The binder covers a patch on a bacterial toxin of the RelE/ParE family, from a type II toxin-antitoxin system. Here a loop runs into a helical stretch that mixes charged and hydrophobic side chains, with beta strands and a helix near the C-terminus completing the surface.

The target sequence: MPFTLHYHPAVRVEDLPLIDRKIKDRIRKAIEERLQTAPQDYGVPLRKSLKGYWKLRVGDYRVVFKIVESEVWILGIRHRKSVYMEIGAGM

The starting design, an antibody Fv: VH: QVQLVQSGAEVKKPGASVKVSCKAFGYTFMNNVIHWVRQAPGQGLEWVGWIKASSGATRYAQKFQGRVTMTRDTSISTAYMELSRLRSDDTAVYYCARLERFDFYGLKMYWGQGTMVTVSS VL: DIQMTQSPSSVSASVGDRVTIACQASQSVDDDLNWYQQRPGKAPQLLIYKASSLESGVPSRFSGSGSGTDFTLTINSLQPEDFATYYCQQLYDLPITFGGGTKLEIK

Residues are numbered sequentially along each chain, not by an antibody scheme. Those marked heavy or light belong to the binder, and the rest to the target. Every structure and effect on binding below is a computed estimate, not a measurement. Each trial modifies the current lead, the best design so far.

## Trial 1: Heavy 31 and 54

What is the verdict on heavy N31M with heavy S54L? Strongly detrimental, by prediction. Heavy N31 grazes R78 and Y84, and heavy S54 rests against Y84. The variant cannot be placed reliably on the target. Larger, greasier side chains may fit this edge poorly, though either replacement could be responsible.

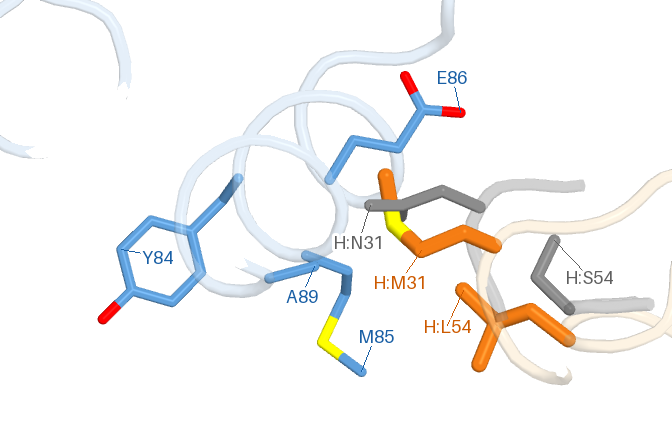
Heavy N31M and S54L near target Y84 and E86, with old side chains gray, new ones orange and target residues blue. In every panel, a dashed line is a polar contact in that particular model; the discussion ignores those that don't recur across predictions.

## Trial 2: Light 94

Does light L94N reduce affinity for the target? Yes, predicted affinity falls. This CDR-L3 leucine lies against V13 and P17, and with asparagine the binding geometry becomes uncertain. A polar amide is probably a poor partner for those hydrophobic residues.

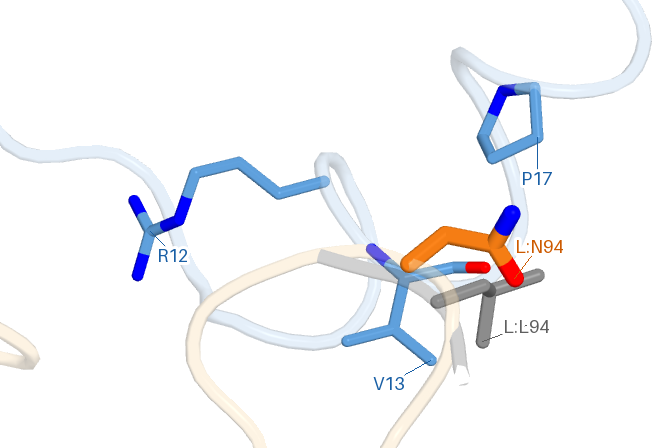
Light L94N beside target R12, V13 and P17.

## Trial 3: Heavy 107

Would heavy L107P be preferred over the current lead? Yes, it is predicted to bind better, and it is carried forward. Leucine touches H8, while proline reaches both H8 and P9. Its ring also restricts the backbone, which may steady CDR-H3 against the target's loop.

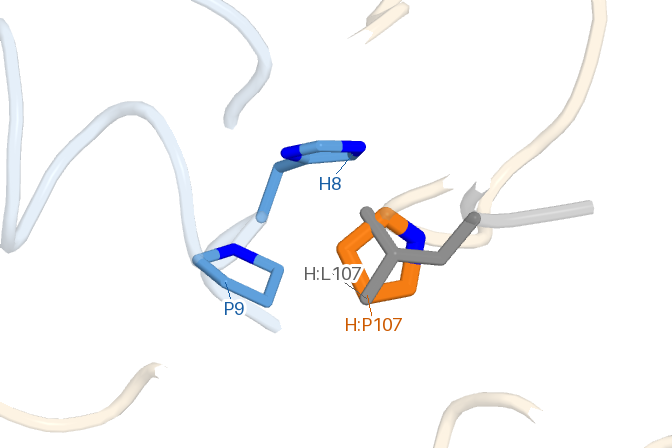
Heavy L107P beside target H8 and P9.

## Trial 4: Heavy 101 and 102

How do heavy R101Y and F102G fare together? They are predicted to be very damaging. In CDR-H3, heavy R101 forms salt bridges with E14 and D15, hydrogen bonds to the L75 backbone, and leans on H8 and A10. Heavy F102 lies against Y53, V64 and L75. Removing both the charge and the neighboring ring plausibly explains why no dependable complex emerges.

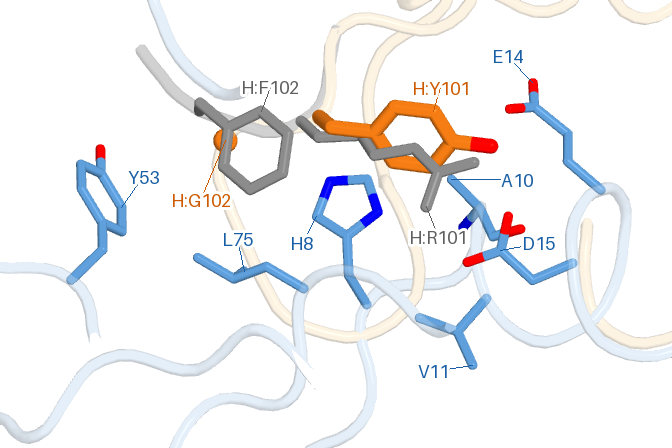
Heavy R101Y and F102G, overlaid on the earlier pose, near target E14, D15, Y53 and L75.

## Trial 5: Heavy 33 and 102

Do heavy V33T and F102G reduce affinity? No, predicted affinity is about the same, and the lead stays. Glycine gives up the phenylalanine's contacts and only brushes M91. Meanwhile, threonine adds a hydrogen bond to E14, and heavy K52 engages D15 and the E14 backbone. These gains may offset the missing ring, and they leave the arginine as the likelier cause of the drop in trial 4.

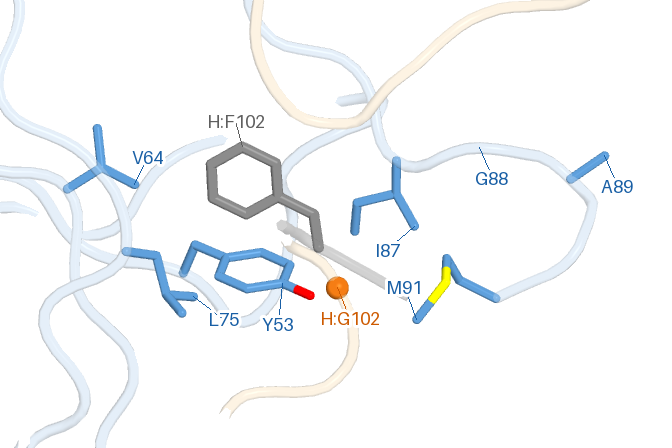
Heavy F102G near target Y53, V64, L75 and M91.

## Trial 6: Heavy 33 and 57

Would heavy V33I with heavy A57Y be preferred? No, the current lead is expected to bind better. Heavy 33 still touches E14, and heavy 57 still touches L18. The extra bulk finds no new partners, but the contacts do not explain the decline.

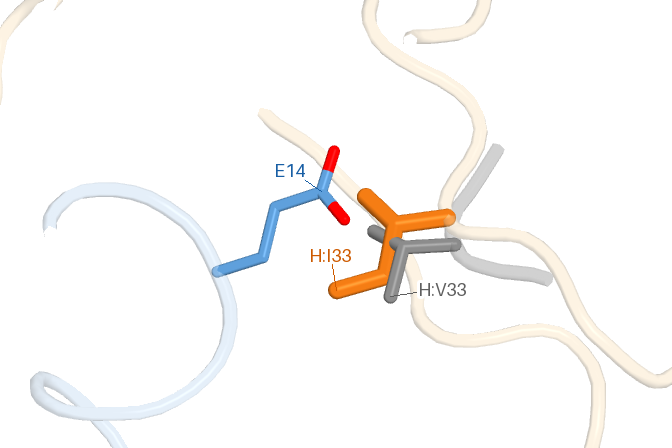
Heavy V33I beside target E14.

## Trial 7: Heavy 50 and 101

The verdict on heavy W50H with heavy R101H? A large predicted loss, with no trustworthy placement. Heavy W50 in CDR-H2 covers E14 and L18 and hydrogen bonds to the V13 backbone. Histidine is smaller than tryptophan and, unlike arginine, mostly uncharged, so both packing and salt bridges may suffer.

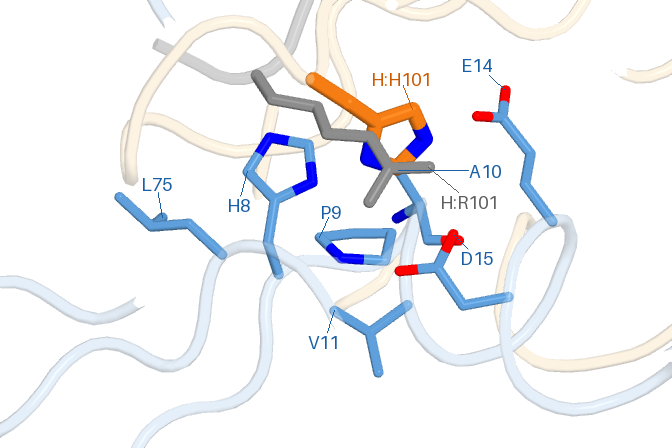
Heavy R101H, overlaid on the earlier pose, near target E14, D15 and L75.

## Trial 8: Light 93

Does light D93E weaken binding? No, the prediction hardly moves, and the lead is unchanged. Either acid only skims V13, so the extra length seems to matter little. Heavy K52 loses contact with L18 at no evident cost.

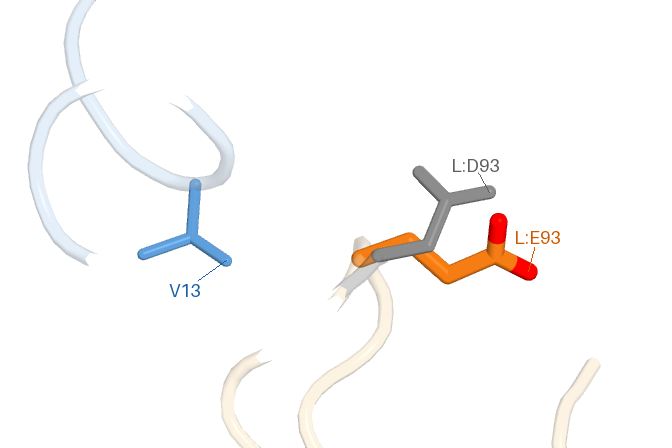
Light D93E beside target V13.

## Trial 9: Light 92 and 94

Would light Y92E with light L94V beat the current lead? No, modelled binding is worse. Glutamate keeps the tyrosine's contact with R12 and adds a salt bridge, while valine still meets V13 and P17. The smaller side chains may bury less surface, a loss that the new charge pair apparently does not repay.

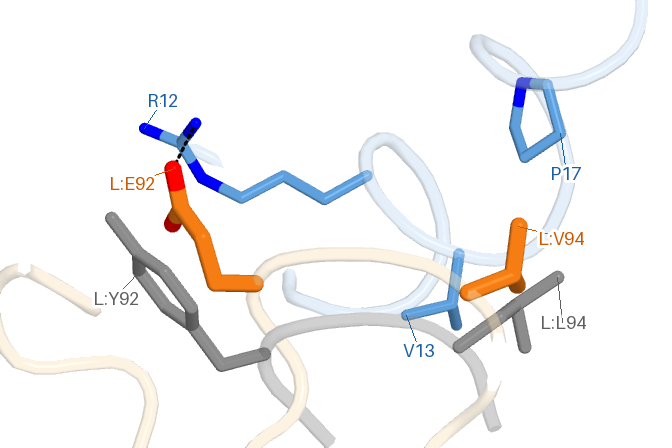
Light Y92E and L94V near target R12, V13 and P17.

## Trial 10: Light 91

What is the verdict on light L91A? Severely detrimental in the prediction. The leucine sits against P9, and with alanine the complex no longer settles into a clear arrangement. Trimming this side chain probably leaves a gap or removes support for CDR-L3.

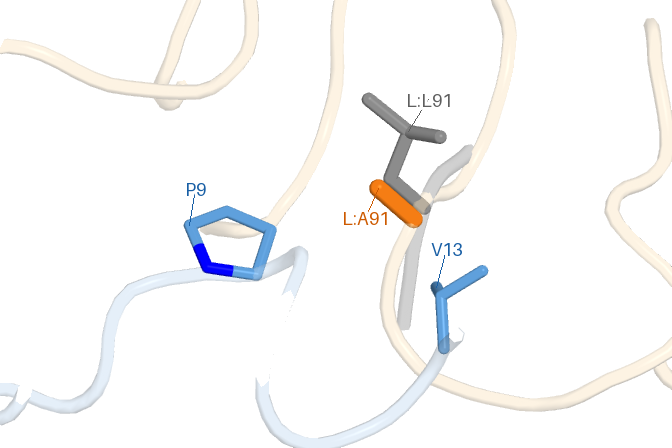
Light L91A near target P9 and V13.

## Trial 11: Heavy 101 and light 32

Do heavy R101S and light D32N reduce affinity? Yes, predicted affinity drops sharply, and the variant's placement is unclear. Serine lacks the reach and charge to bridge to E14 and D15. Light D32, which touches P9 in this lead, also loses its charge. The effects cannot be separated, but every variant lacking heavy R101 so far fares badly.

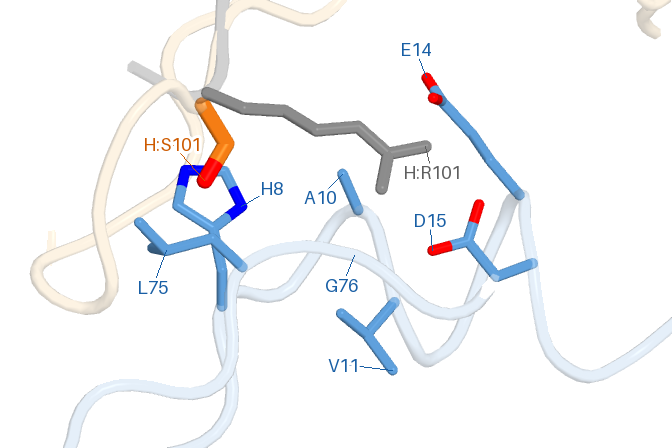
Heavy R101S, overlaid on the earlier pose, near target H8, E14 and D15.

## Trial 12: Heavy 31 and 50

Would heavy N31I with heavy W50H be preferred? No, it is predicted to bind far worse. In the current lead, heavy N31 hydrogen bonds to the E86 backbone, which an isoleucine side chain cannot do. Histidine offers E14 and L18 less surface than tryptophan. Either loss could explain the lack of a convincing bound structure.

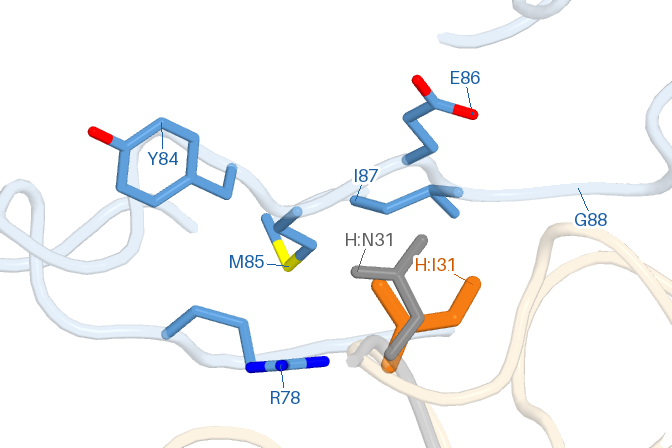
Heavy N31I, overlaid on the earlier pose, near target R78, Y84 and E86.

## Trial 13: Heavy 33

How does heavy V33H fare? It is predicted to be beneficial and becomes the current lead. Valine merely touches E14, whereas histidine also hydrogen bonds to its side chain and backbone. Heavy W50 gains contact with P17 too. Together with the threonine and isoleucine variants, this suggests that hydrogen bonding suits this CDR-H1 position better than hydrophobic bulk.

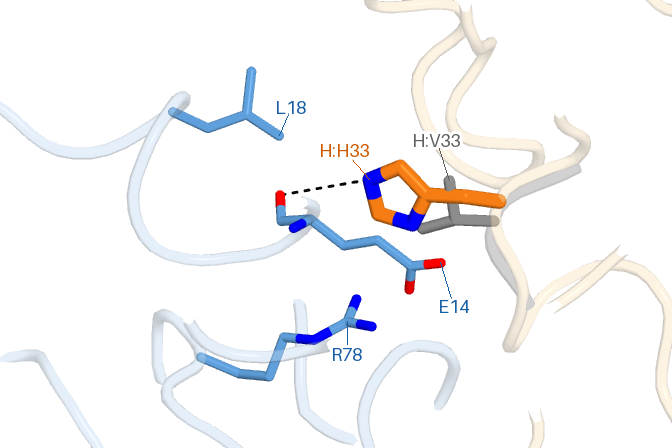
Heavy V33H near target E14, L18 and R78.

## Trial 14: Heavy 103 and light 32

Do heavy D103K and light D32Y reduce affinity? No, they raise predicted affinity, and both are kept. Lysine reaches M91, where aspartate has no lasting partner. Tyrosine trades this lead's salt bridge to R12 for packing against Y7 and R12. Among other shifts, heavy F102 packs against G76 and R78 instead of Y53. Broader packing may explain the gain, but neither replacement can claim it alone.

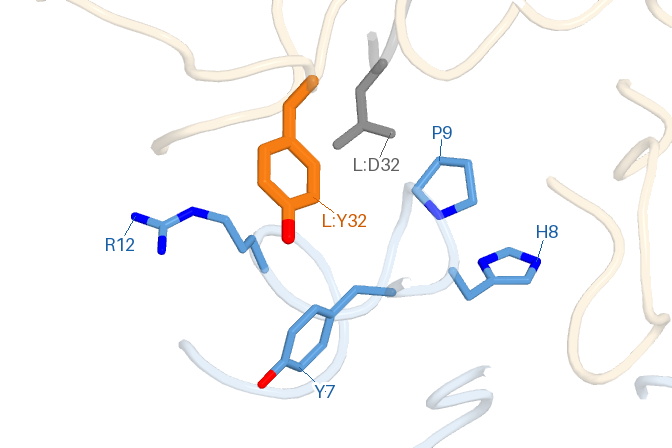
Light D32Y near target Y7, P9 and R12.

## Trial 15: Heavy 59 and light 96

Would heavy R59Y with light I96Y be preferred? No, the current lead is predicted to bind far better. Heavy 59 loses its hydrogen bond to the P17 backbone and disengages. Light 96 still touches V13 and now bonds to its backbone, but heavy W50 loses its own bond there, and the salt bridge from heavy K52 to E86 disappears. The bulkier light Y96 may be displacing the tryptophan.

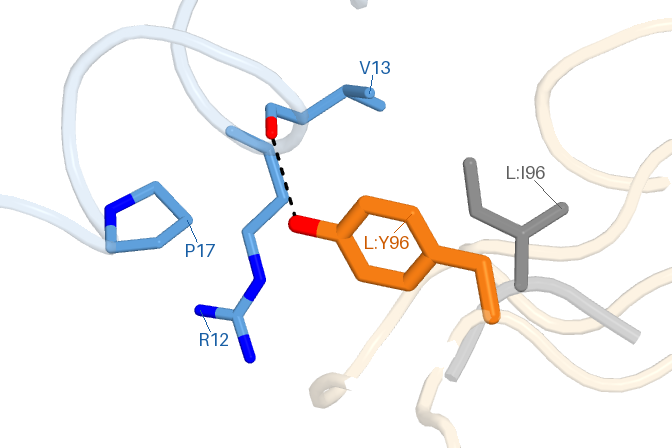
Light I96Y near target R12, V13 and P17.

## Trial 16: Heavy 106

The verdict on heavy G106I? Neutral by prediction, so glycine stays. Glycine makes no consistent contact, and isoleucine only grazes H8. Elsewhere, contacts with R78, E86 and L18 appear while others with W73 and V13 vanish, perhaps cancelling out.

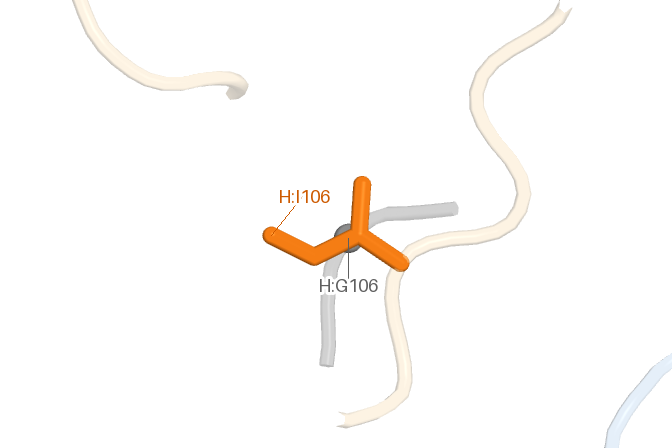
Heavy G106I, with no target residue close enough to draw.

## Trial 17: Light 32 and 92

Do light Y32W and Y92W reduce affinity? No, computed affinity rises, and both are carried forward. Light W32 keeps Y7 and R12 and spreads onto P9 and V11. Light W92 preserves the tyrosine's packing and backbone hydrogen bond with R12. The wider coverage from CDR-L1 is a plausible cause, although neither replacement is tested alone.

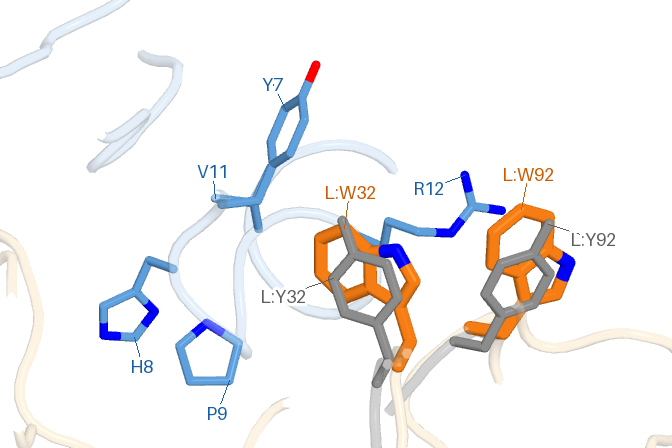
Light Y32W and Y92W near target Y7, P9, V11 and R12.

## What this target wants

The best design carries heavy V33H, D103K and L107P with light D32W and Y92W. Its interface is modelled with confidence, and it is predicted to bind far better than the start.

Its sequence: VH: QVQLVQSGAEVKKPGASVKVSCKAFGYTFMNNHIHWVRQAPGQGLEWVGWIKASSGATRYAQKFQGRVTMTRDTSISTAYMELSRLRSDDTAVYYCARLERFKFYGPKMYWGQGTMVTVSS VL: DIQMTQSPSSVSASVGDRVTIACQASQSVDDWLNWYQQRPGKAPQLLIYKASSLESGVPSRFSGSGSGTDFTLTINSLQPEDFATYYCQQLWDLPITFGGGTKLEIK

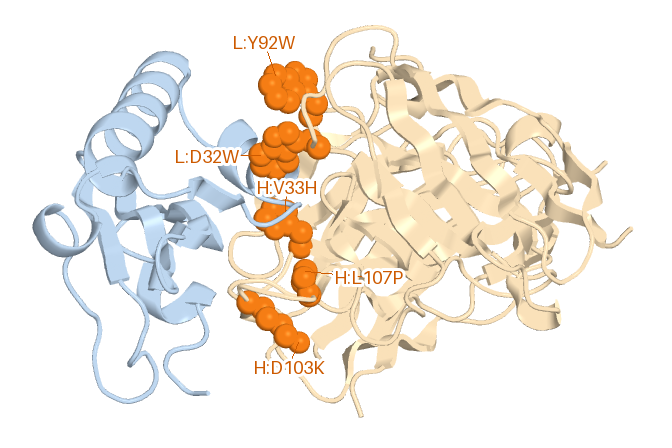
The final complex, with the target pale blue, the binder pale orange and side chains that differ from the start as orange spheres.

The predictions favor polar partners for the acidic E14 and D15: arginine at heavy 101 for salt bridges, and histidines at heavy 33 and 35 for hydrogen bonds to E14. Around that center they favor close packing, with tryptophan at heavy 50, proline at heavy 107 against H8 and P9, and aliphatic side chains at light 91, 94 and 96 around V13 and P17. Near Y7 and R12, the preferred designs have broad aromatic rings at light 32 and 92 in place of acids, although that evidence comes from paired replacements.

They argue against shrinking light L91 or making light L94 polar. Judging from paired trials, they also disfavor replacing heavy R101 or W50, putting hydrophobic side chains at heavy 31, and combining tyrosines at heavy 59 and light 96. A new hydrogen bond or salt bridge looks most useful when the contacts around it survive.